The target was a bacterial ureidoglycolate hydrolase.

Target sequence: MKTIKAVPITKEGFAPFGRYVNLLEIPARVSEDFTAHSTPGELVDEPMNLGITACKAAAQFDSISMERHMLTEEPQFCGDGAMVLTVADSDPDTCPKEEDVRAFIMRPGDVAVVAKGIWHDANHGVDKDTYYYFLATNKEPDNLREIEWVEIQPGPVRVNVKEEE

Starting nanobody, numbered sequentially along the chain: ELQLVESGGGLVQAGGSLTVSCAASGDVSKIYLMGWSRQAPGKERELVAEITRKGYTYYADTVKGRFTISRDNAKNTLYLQMNSLKPEDTAMYYCAADTRSKEEGPQRHWGQGTQVTVSG

Predicted starting complex, target first:
């Protein structure tokens, strides 16, 4: 079984899978009552619905199958805790390949925009059960391939979220 | 470098048919999704149809059953066959291609557009 380590998300590391921004690294607009960070322009260029997903914490998990969305990007961002986003940039018309699987730790302030056709698995919390928000278009109810989970080939990938020294 | 050039636009009477095409050249091996969007004057651009390399398609509800997207992978050419045209189909039609590589990641490219005008 191939084993990988979840790593902190970075712009360079995530580039094969989509776009990344850390909102807290954007210069703030400061007022007596608030501190605000926002992207200088649009995050996405299509109308999208907002969703929320609860996920279980894991120090280690096996990624067995993945899904992908050919017709929507999917911005994701943390709720109350850190989470692991597991992705693969394998050919969207075949299957996720174990050699292509990567895992990224996201924390509150990180925004990952998963690109159309990128394979992804369910997220896991890092330190505790958590939840995250996502955006996606609602134009896909007739595309059954958008919800198909496909097994990673040649086998599952073990993801270490926290490793002993 | 990827280039997209649309052609085939023109004036057609309501109820008529027209095919627009989009020739892709340059780094075409990295294309995994192509599509058509349209923009009428004073309106926002809207997605019309998309097609994957394997021929899986999507159509906006406003064109479903009237328009057919297809691609010729050997010629790197995208087509939109438009039947039963209506005045509300009048728009500039843009070709789009999504590319991806492990070096560059996902990117979207646009053509310059071809005008379709439906009189009627």
């Amino acid at each position: 079984m191939k084993t990988i380590k979840a790593v902190p998300i970075t712009k360079e590391g995530f580039a094969p899978f989509g776009r990344y921004v850390n909102l807290l690294e954007i210069p703030a607009r400061v007022s007596e009552d608030f501190t605000a960070h926002s992207t200088p322009g649009e995050l996405v260029d299509e109308p999208m619905n907002l969703g929320i997903t609860a996920c279980k914490a894991a120090a280690q998990f096996d990624s067995i199958s993945m899904e992908r969305h050919m017709l929507t990007e999917e911005p994701q961002f943390c709720g109350d805790g850190a989470m692991v986003l597991t992705v693969a940039d394998s050919d969207p018309d075949t299957c996720p390949k174990e050699e292509d699987v990567r895992a990224f730790i996201m924390r509150p302030g990180d925004v990952a925009v998963v690109a159309k056709g990128i394979w992804h698995d369910a997220n896991h919390g890092v330190d505790k059960d958590t939840y995250y928000y996502f955006l996606a278009t609602n134009k896909e109810p007739d595309n059954l391939r958008e919800i198909e989970w496909v097994e990673i080939q040649p086998g599952p990938v073990r993801v270490n979220v926290k490793e002993e020294e | 470098e990827l280039q997209l050039v649309e052609s085939g636009g023109g004036l057609v009477q309501a109820g008529g048919s027209l095919t627009v095409s989009c020739a892709a050249s340059g780094d075409v091996s990295k294309i995994y999704l192509m599509g058509w969007s349209r923009q009428a004057p004073g309106k926002e651009r809207e997605l019309v149809a998309e097609i994957t390399r394997k021929g899986y398609t999507y159509y906006a509800d406003t064109v479903k059953g009237r328009f057919t997207i297809s691609r010729d992978n050997a010629k790197n050419t995208l087509y939109l066959q438009m039947n039963s045209l209506k005045p509300e189909d009048t728009a500039m039609y843009y070709c789009a291609a999504d590319t991806r590589s492990k070096e560059e990641g996902p990117q979207r490219h646009w053509g310059q557009g071809t005008q379709v005008t439906v009189s009627g």

All structures and effects on binding described here were computed, and none was measured.

## Round 1: P106V

P106, in the binder's CDR3 loop, rested against target residues P16, F17 and A115. The P106V variant was predicted to bind worse and was dropped, leaving the starting design as the baseline, the best design so far. The model could not place the variant reliably. Valine is also nonpolar, so the loss may have reflected the shape of the proline ring or its restraint on the backbone.

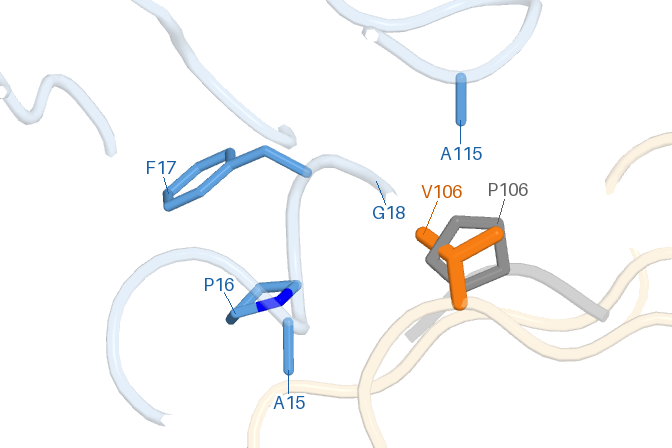
P106V near target P16, F17 and A115, with the old side chain in gray, the new one in orange and target residues in blue. These views use one predicted model apiece and draw its polar contacts as dashes; the text counts only contacts that most of the models share.

## Round 2: K54Y and R100N

K54 in CDR2 lay against target D93 and hydrogen-bonded to its backbone. R100 in CDR3 hydrogen-bonded to the backbone of target S90 and touched P92 and I118. With K54Y and R100N, the binder was predicted to associate far less readily than the baseline. No dependable binding geometry emerged. Both mutations removed positive charge near an acidic target loop, a plausible cost, but their effects could not be separated.

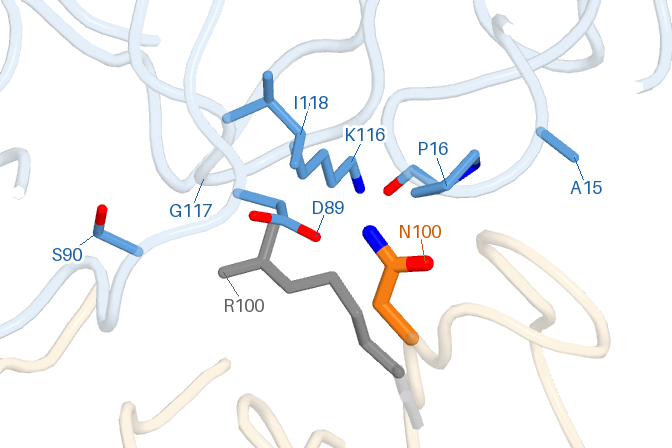
R100N overlaid on the baseline pose, near target D89, S90, K116 and I118.

## Round 3: K102A

K102 in CDR3 leaned on target D89 and formed salt bridges with D89 and D100. Carrying K102A, the modeled complex appeared less stable than the baseline. Its arrangement was uncertain, but a short, uncharged alanine cannot pair with aspartates, which probably accounted for the decline.

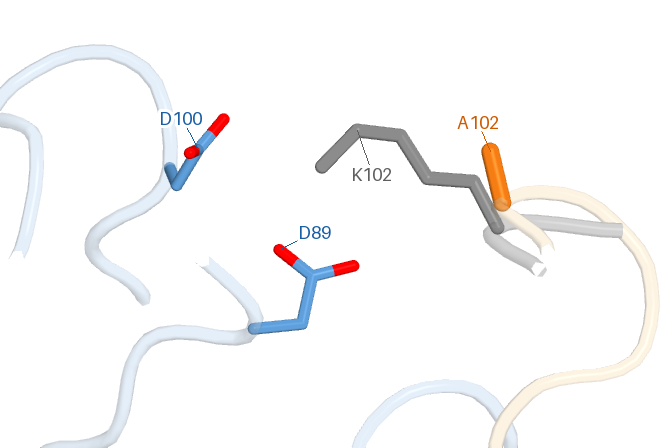
K102A beside target D89 and D100.

## Round 4: R100F

R100F alone replaced the binder arginine that met target S90, P92 and I118. Relative to the baseline, it sharply lowered predicted affinity. The new contacts could not be assigned. Phenylalanine offers ample nonpolar surface, so the result suggested that this site also depended on arginine's charge, hydrogen bonding or flexible reach.

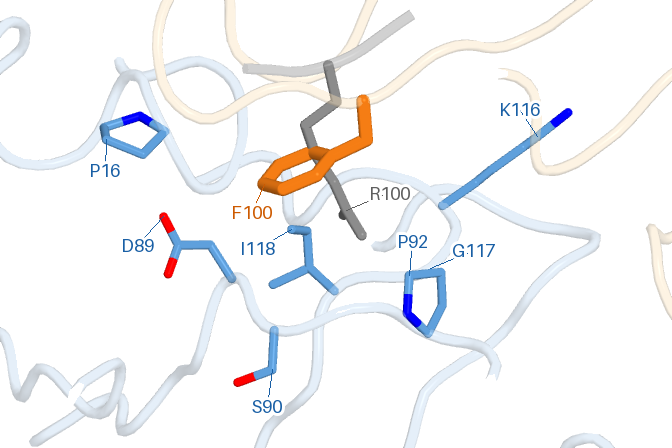
R100F among target S90, P92, K116 and I118.

## Round 5: L33I

L33 in CDR1 sat against target K116. For L33I, the model expected binding to hold about level, and the baseline kept its leucine. Isoleucine preserved the K116 contact and also reached target M70. The site seemed to accept either nonpolar isomer, and the added contact brought no evident benefit.

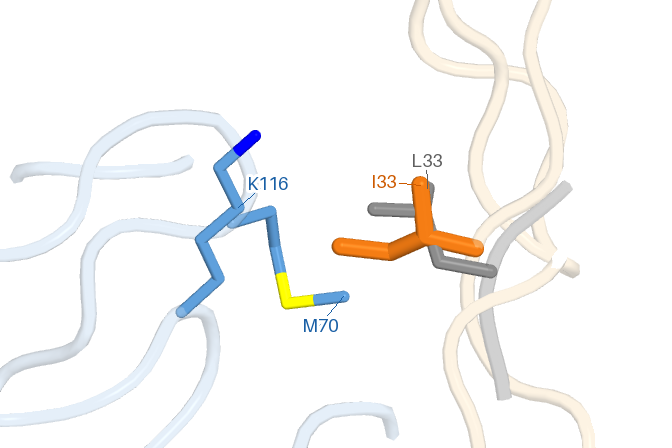
L33I beside target M70 and K116.

## Round 6: E50I

E50 in CDR2 formed salt bridges with target K116 and K139. Put simply, E50I was predicted to make the binder stick far less tightly, and it was discarded. The variant had no trustworthy placement. Isoleucine would have left these lysines facing a hydrocarbon group in place of a countercharge, a likely source of the large penalty.

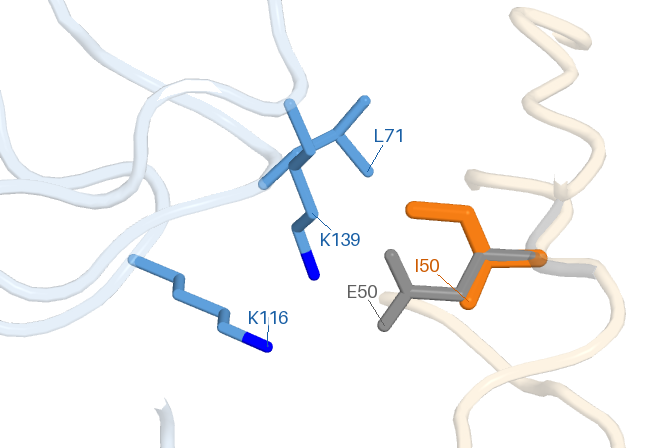
E50I overlaid on the baseline pose, near target L71, K116 and K139.

## Round 7: R100E and G105S

R100E and G105S both altered CDR3, where R100 engaged target S90, P92 and I118, and G105 only grazed target A15 and P16. The variant was dropped, with much worse predicted binding than the baseline. Its position on the target was unresolved. A glutamate near target D89 may have been repelled, and serine may have restricted a backbone that needed glycine's freedom, but neither mutation was tested alone.

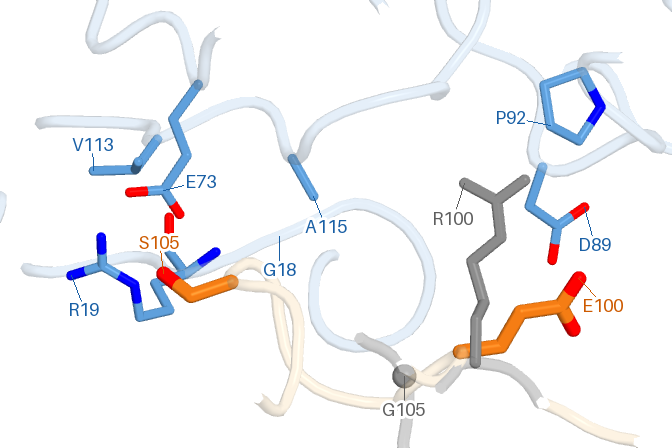
R100E and G105S overlaid on the baseline pose, with target G18, D89, P92 and A115.

## Round 8: K54H

K54H changed only the binder lysine that touched target D93 and bonded to its backbone. The variant was expected to associate less readily than the baseline. Although no reliable contacts were obtained, histidine is shorter than lysine and mostly neutral, so it was probably a poorer partner for this acidic loop.

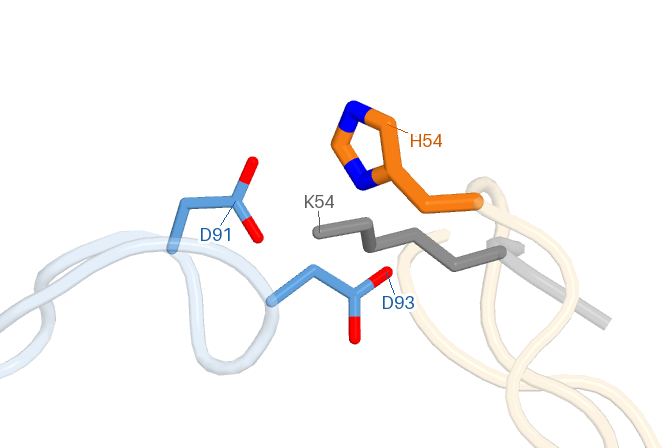
K54H near target D91 and D93.

## Round 9: R100H

R100H put an imidazole ring where the binder's arginine had contacted target S90, P92 and I118. The computed complex appeared less stable than the baseline, which was still the starting design. Its geometry remained in doubt. The loss was smaller than with phenylalanine, perhaps because histidine could still donate hydrogen bonds, although it lacked arginine's length and dependable charge.

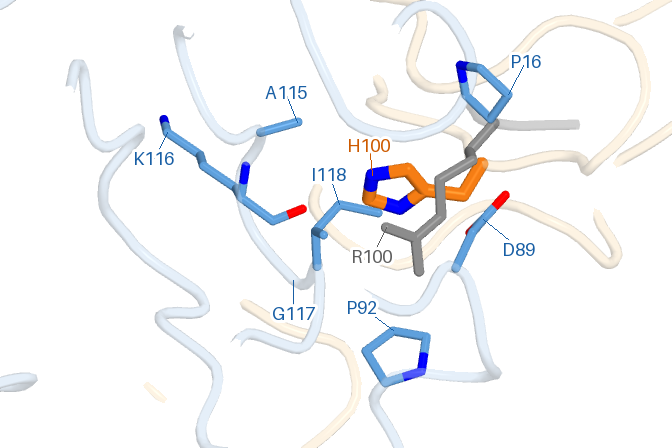
R100H among target D89, P92, K116 and I118.

## Round 10: Y32M and R108K

Y32 in CDR1 lay against target M70 and K116 and hydrogen-bonded to the K116 backbone. R108 in CDR3 held its positive charge close to that same lysine. Together, Y32M and R108K raised predicted affinity, and the double mutant became the baseline.

M32 touched target P92 in place of the tyrosine's partners. K108 gained a salt bridge with target D45, although it remained near the like charge of K116. The new nonpolar contact, the new ion pair or both could have supplied the gain.

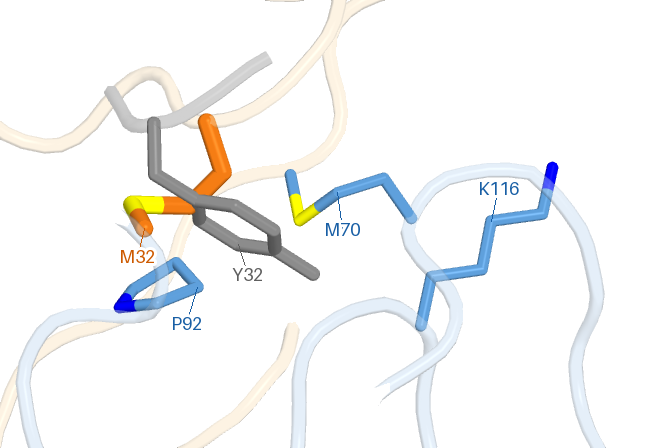
Y32M with target M70, P92 and K116.

## Round 11: T52R

In the new baseline, T52 in CDR2 only brushed target M70 and L71. For T52R, the model expected binding to fall steeply, so threonine stayed. No convincing complex was found. Light contact need not mean spare room, and a long, charged arginine may have been hard to fit beside these nonpolar residues.

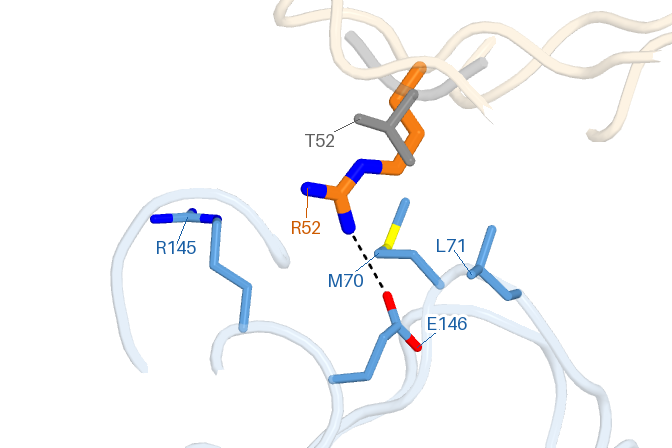
T52R near target M70, L71, R145 and E146.

## Round 12: M32L

M32L exchanged the binder methionine resting on target P92 for a branched side chain of similar size. In the prediction, it made the binder stick more tightly, and it joined R108K in the baseline. Leucine touched the same proline, so the contacts alone did not explain the gain. Being less flexible than methionine, it may have given up less freedom on binding.

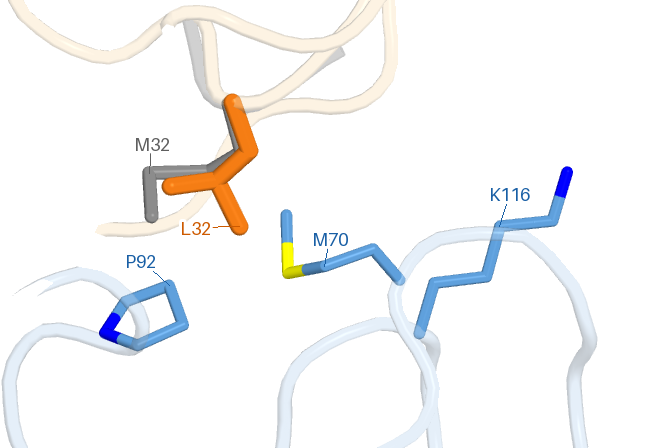
M32L with target M70, P92 and K116.

## Round 13: T52V

T52V swapped a hydroxyl for a methyl group on the binder threonine that skimmed target M70 and L71. The variant was predicted to bind worse than the baseline and was dropped. Valine did settle against M70, so the loss was not evident from its contacts. Taken with T52R, it suggested a preference for a side chain both small and polar.

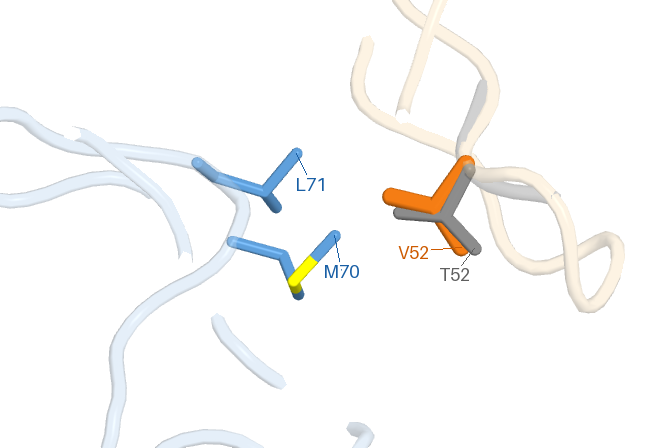
T52V beside target M70 and L71.

## Round 14: L33K

L33K introduced a charge where the binder's leucine lay against target K116. The variant was predicted to associate far less readily than the baseline and was set aside. It could not be positioned with confidence. Since isoleucine had been tolerated, likely causes were repulsion from K116 and the cost of shielding a charged group from water.

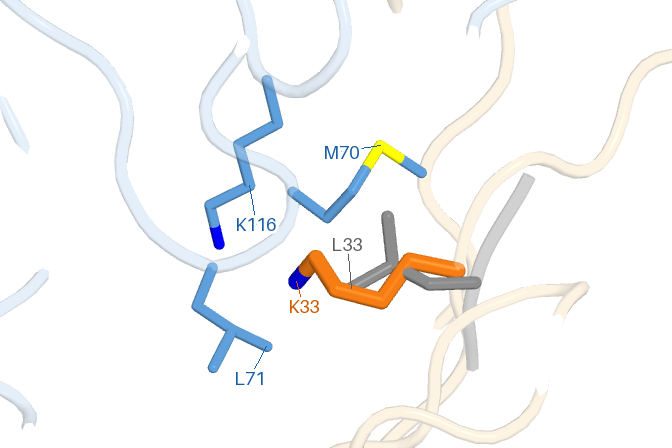
L33K near target M70, L71 and K116.

## Round 15: Y56L

Y56 in CDR2 made only glancing contact with target N143 and R145 in the baseline. Carrying Y56L, the modeled complex appeared more stable, and the mutation was kept. Leucine nestled against target L144, and this pairing of nonpolar side chains probably offered more than the loosely engaged tyrosine had.

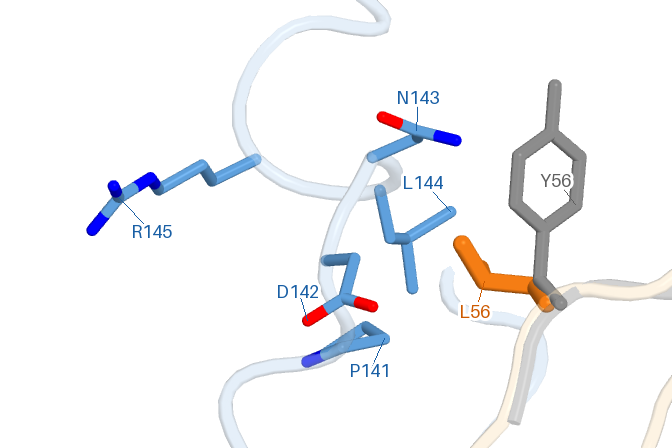
Y56L beside target N143, L144 and R145.

## The resulting design

The best design in the series carried Y32L, Y56L and R108K. Its predicted binding was far better than that of the start, and its interface was modeled with confidence.

Final sequence: ELQLVESGGGLVQAGGSLTVSCAASGDVSKILLMGWSRQAPGKERELVAEITRKGLTYYADTVKGRFTISRDNAKNTLYLQMNSLKPEDTAMYYCAADTRSKEEGPQKHWGQGTQVTVSG

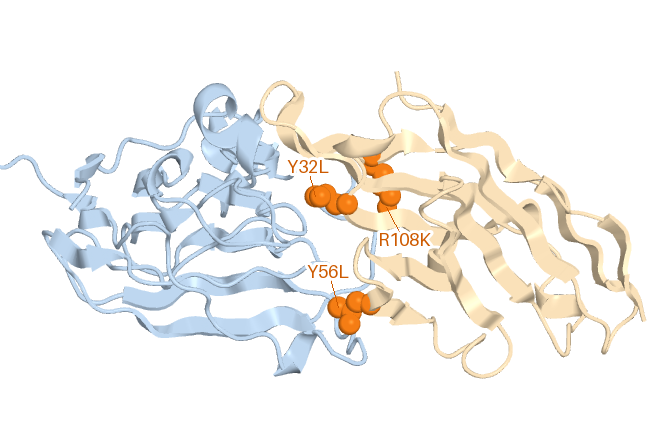
The whole final complex, with the target in pale blue, the binder in pale orange and the side chains that differ from the start as orange spheres.

The predictions favored a binder that matched the target's charges patch by patch. Binder E50 paired with target K116 and K139, while R53, K54 and K102 faced the acidic surface formed by target D89, D91, D93 and D100. Arginine was preferred at binder position 100 over every replacement tried, and in the final model it hydrogen-bonded to the backbones of target S90, K116 and G117.

Around these polar contacts, the predictions favored medium-sized aliphatic side chains on the binder: leucine at 32 against target P92, leucine at 56 against target L144, and leucine or isoleucine at 33 against target K116. Proline suited position 106, and threonine suited 52. The case for lysine at 108 was less clear, because it was never tested alone and its salt bridge to target D45 was absent from the final model.

The changes to avoid, on these predictions, were removing the binder's charge at 50, 54, 100 or 102, placing a long, positive side chain at 33 or 52, and treating valine as a substitute for T52 or P106.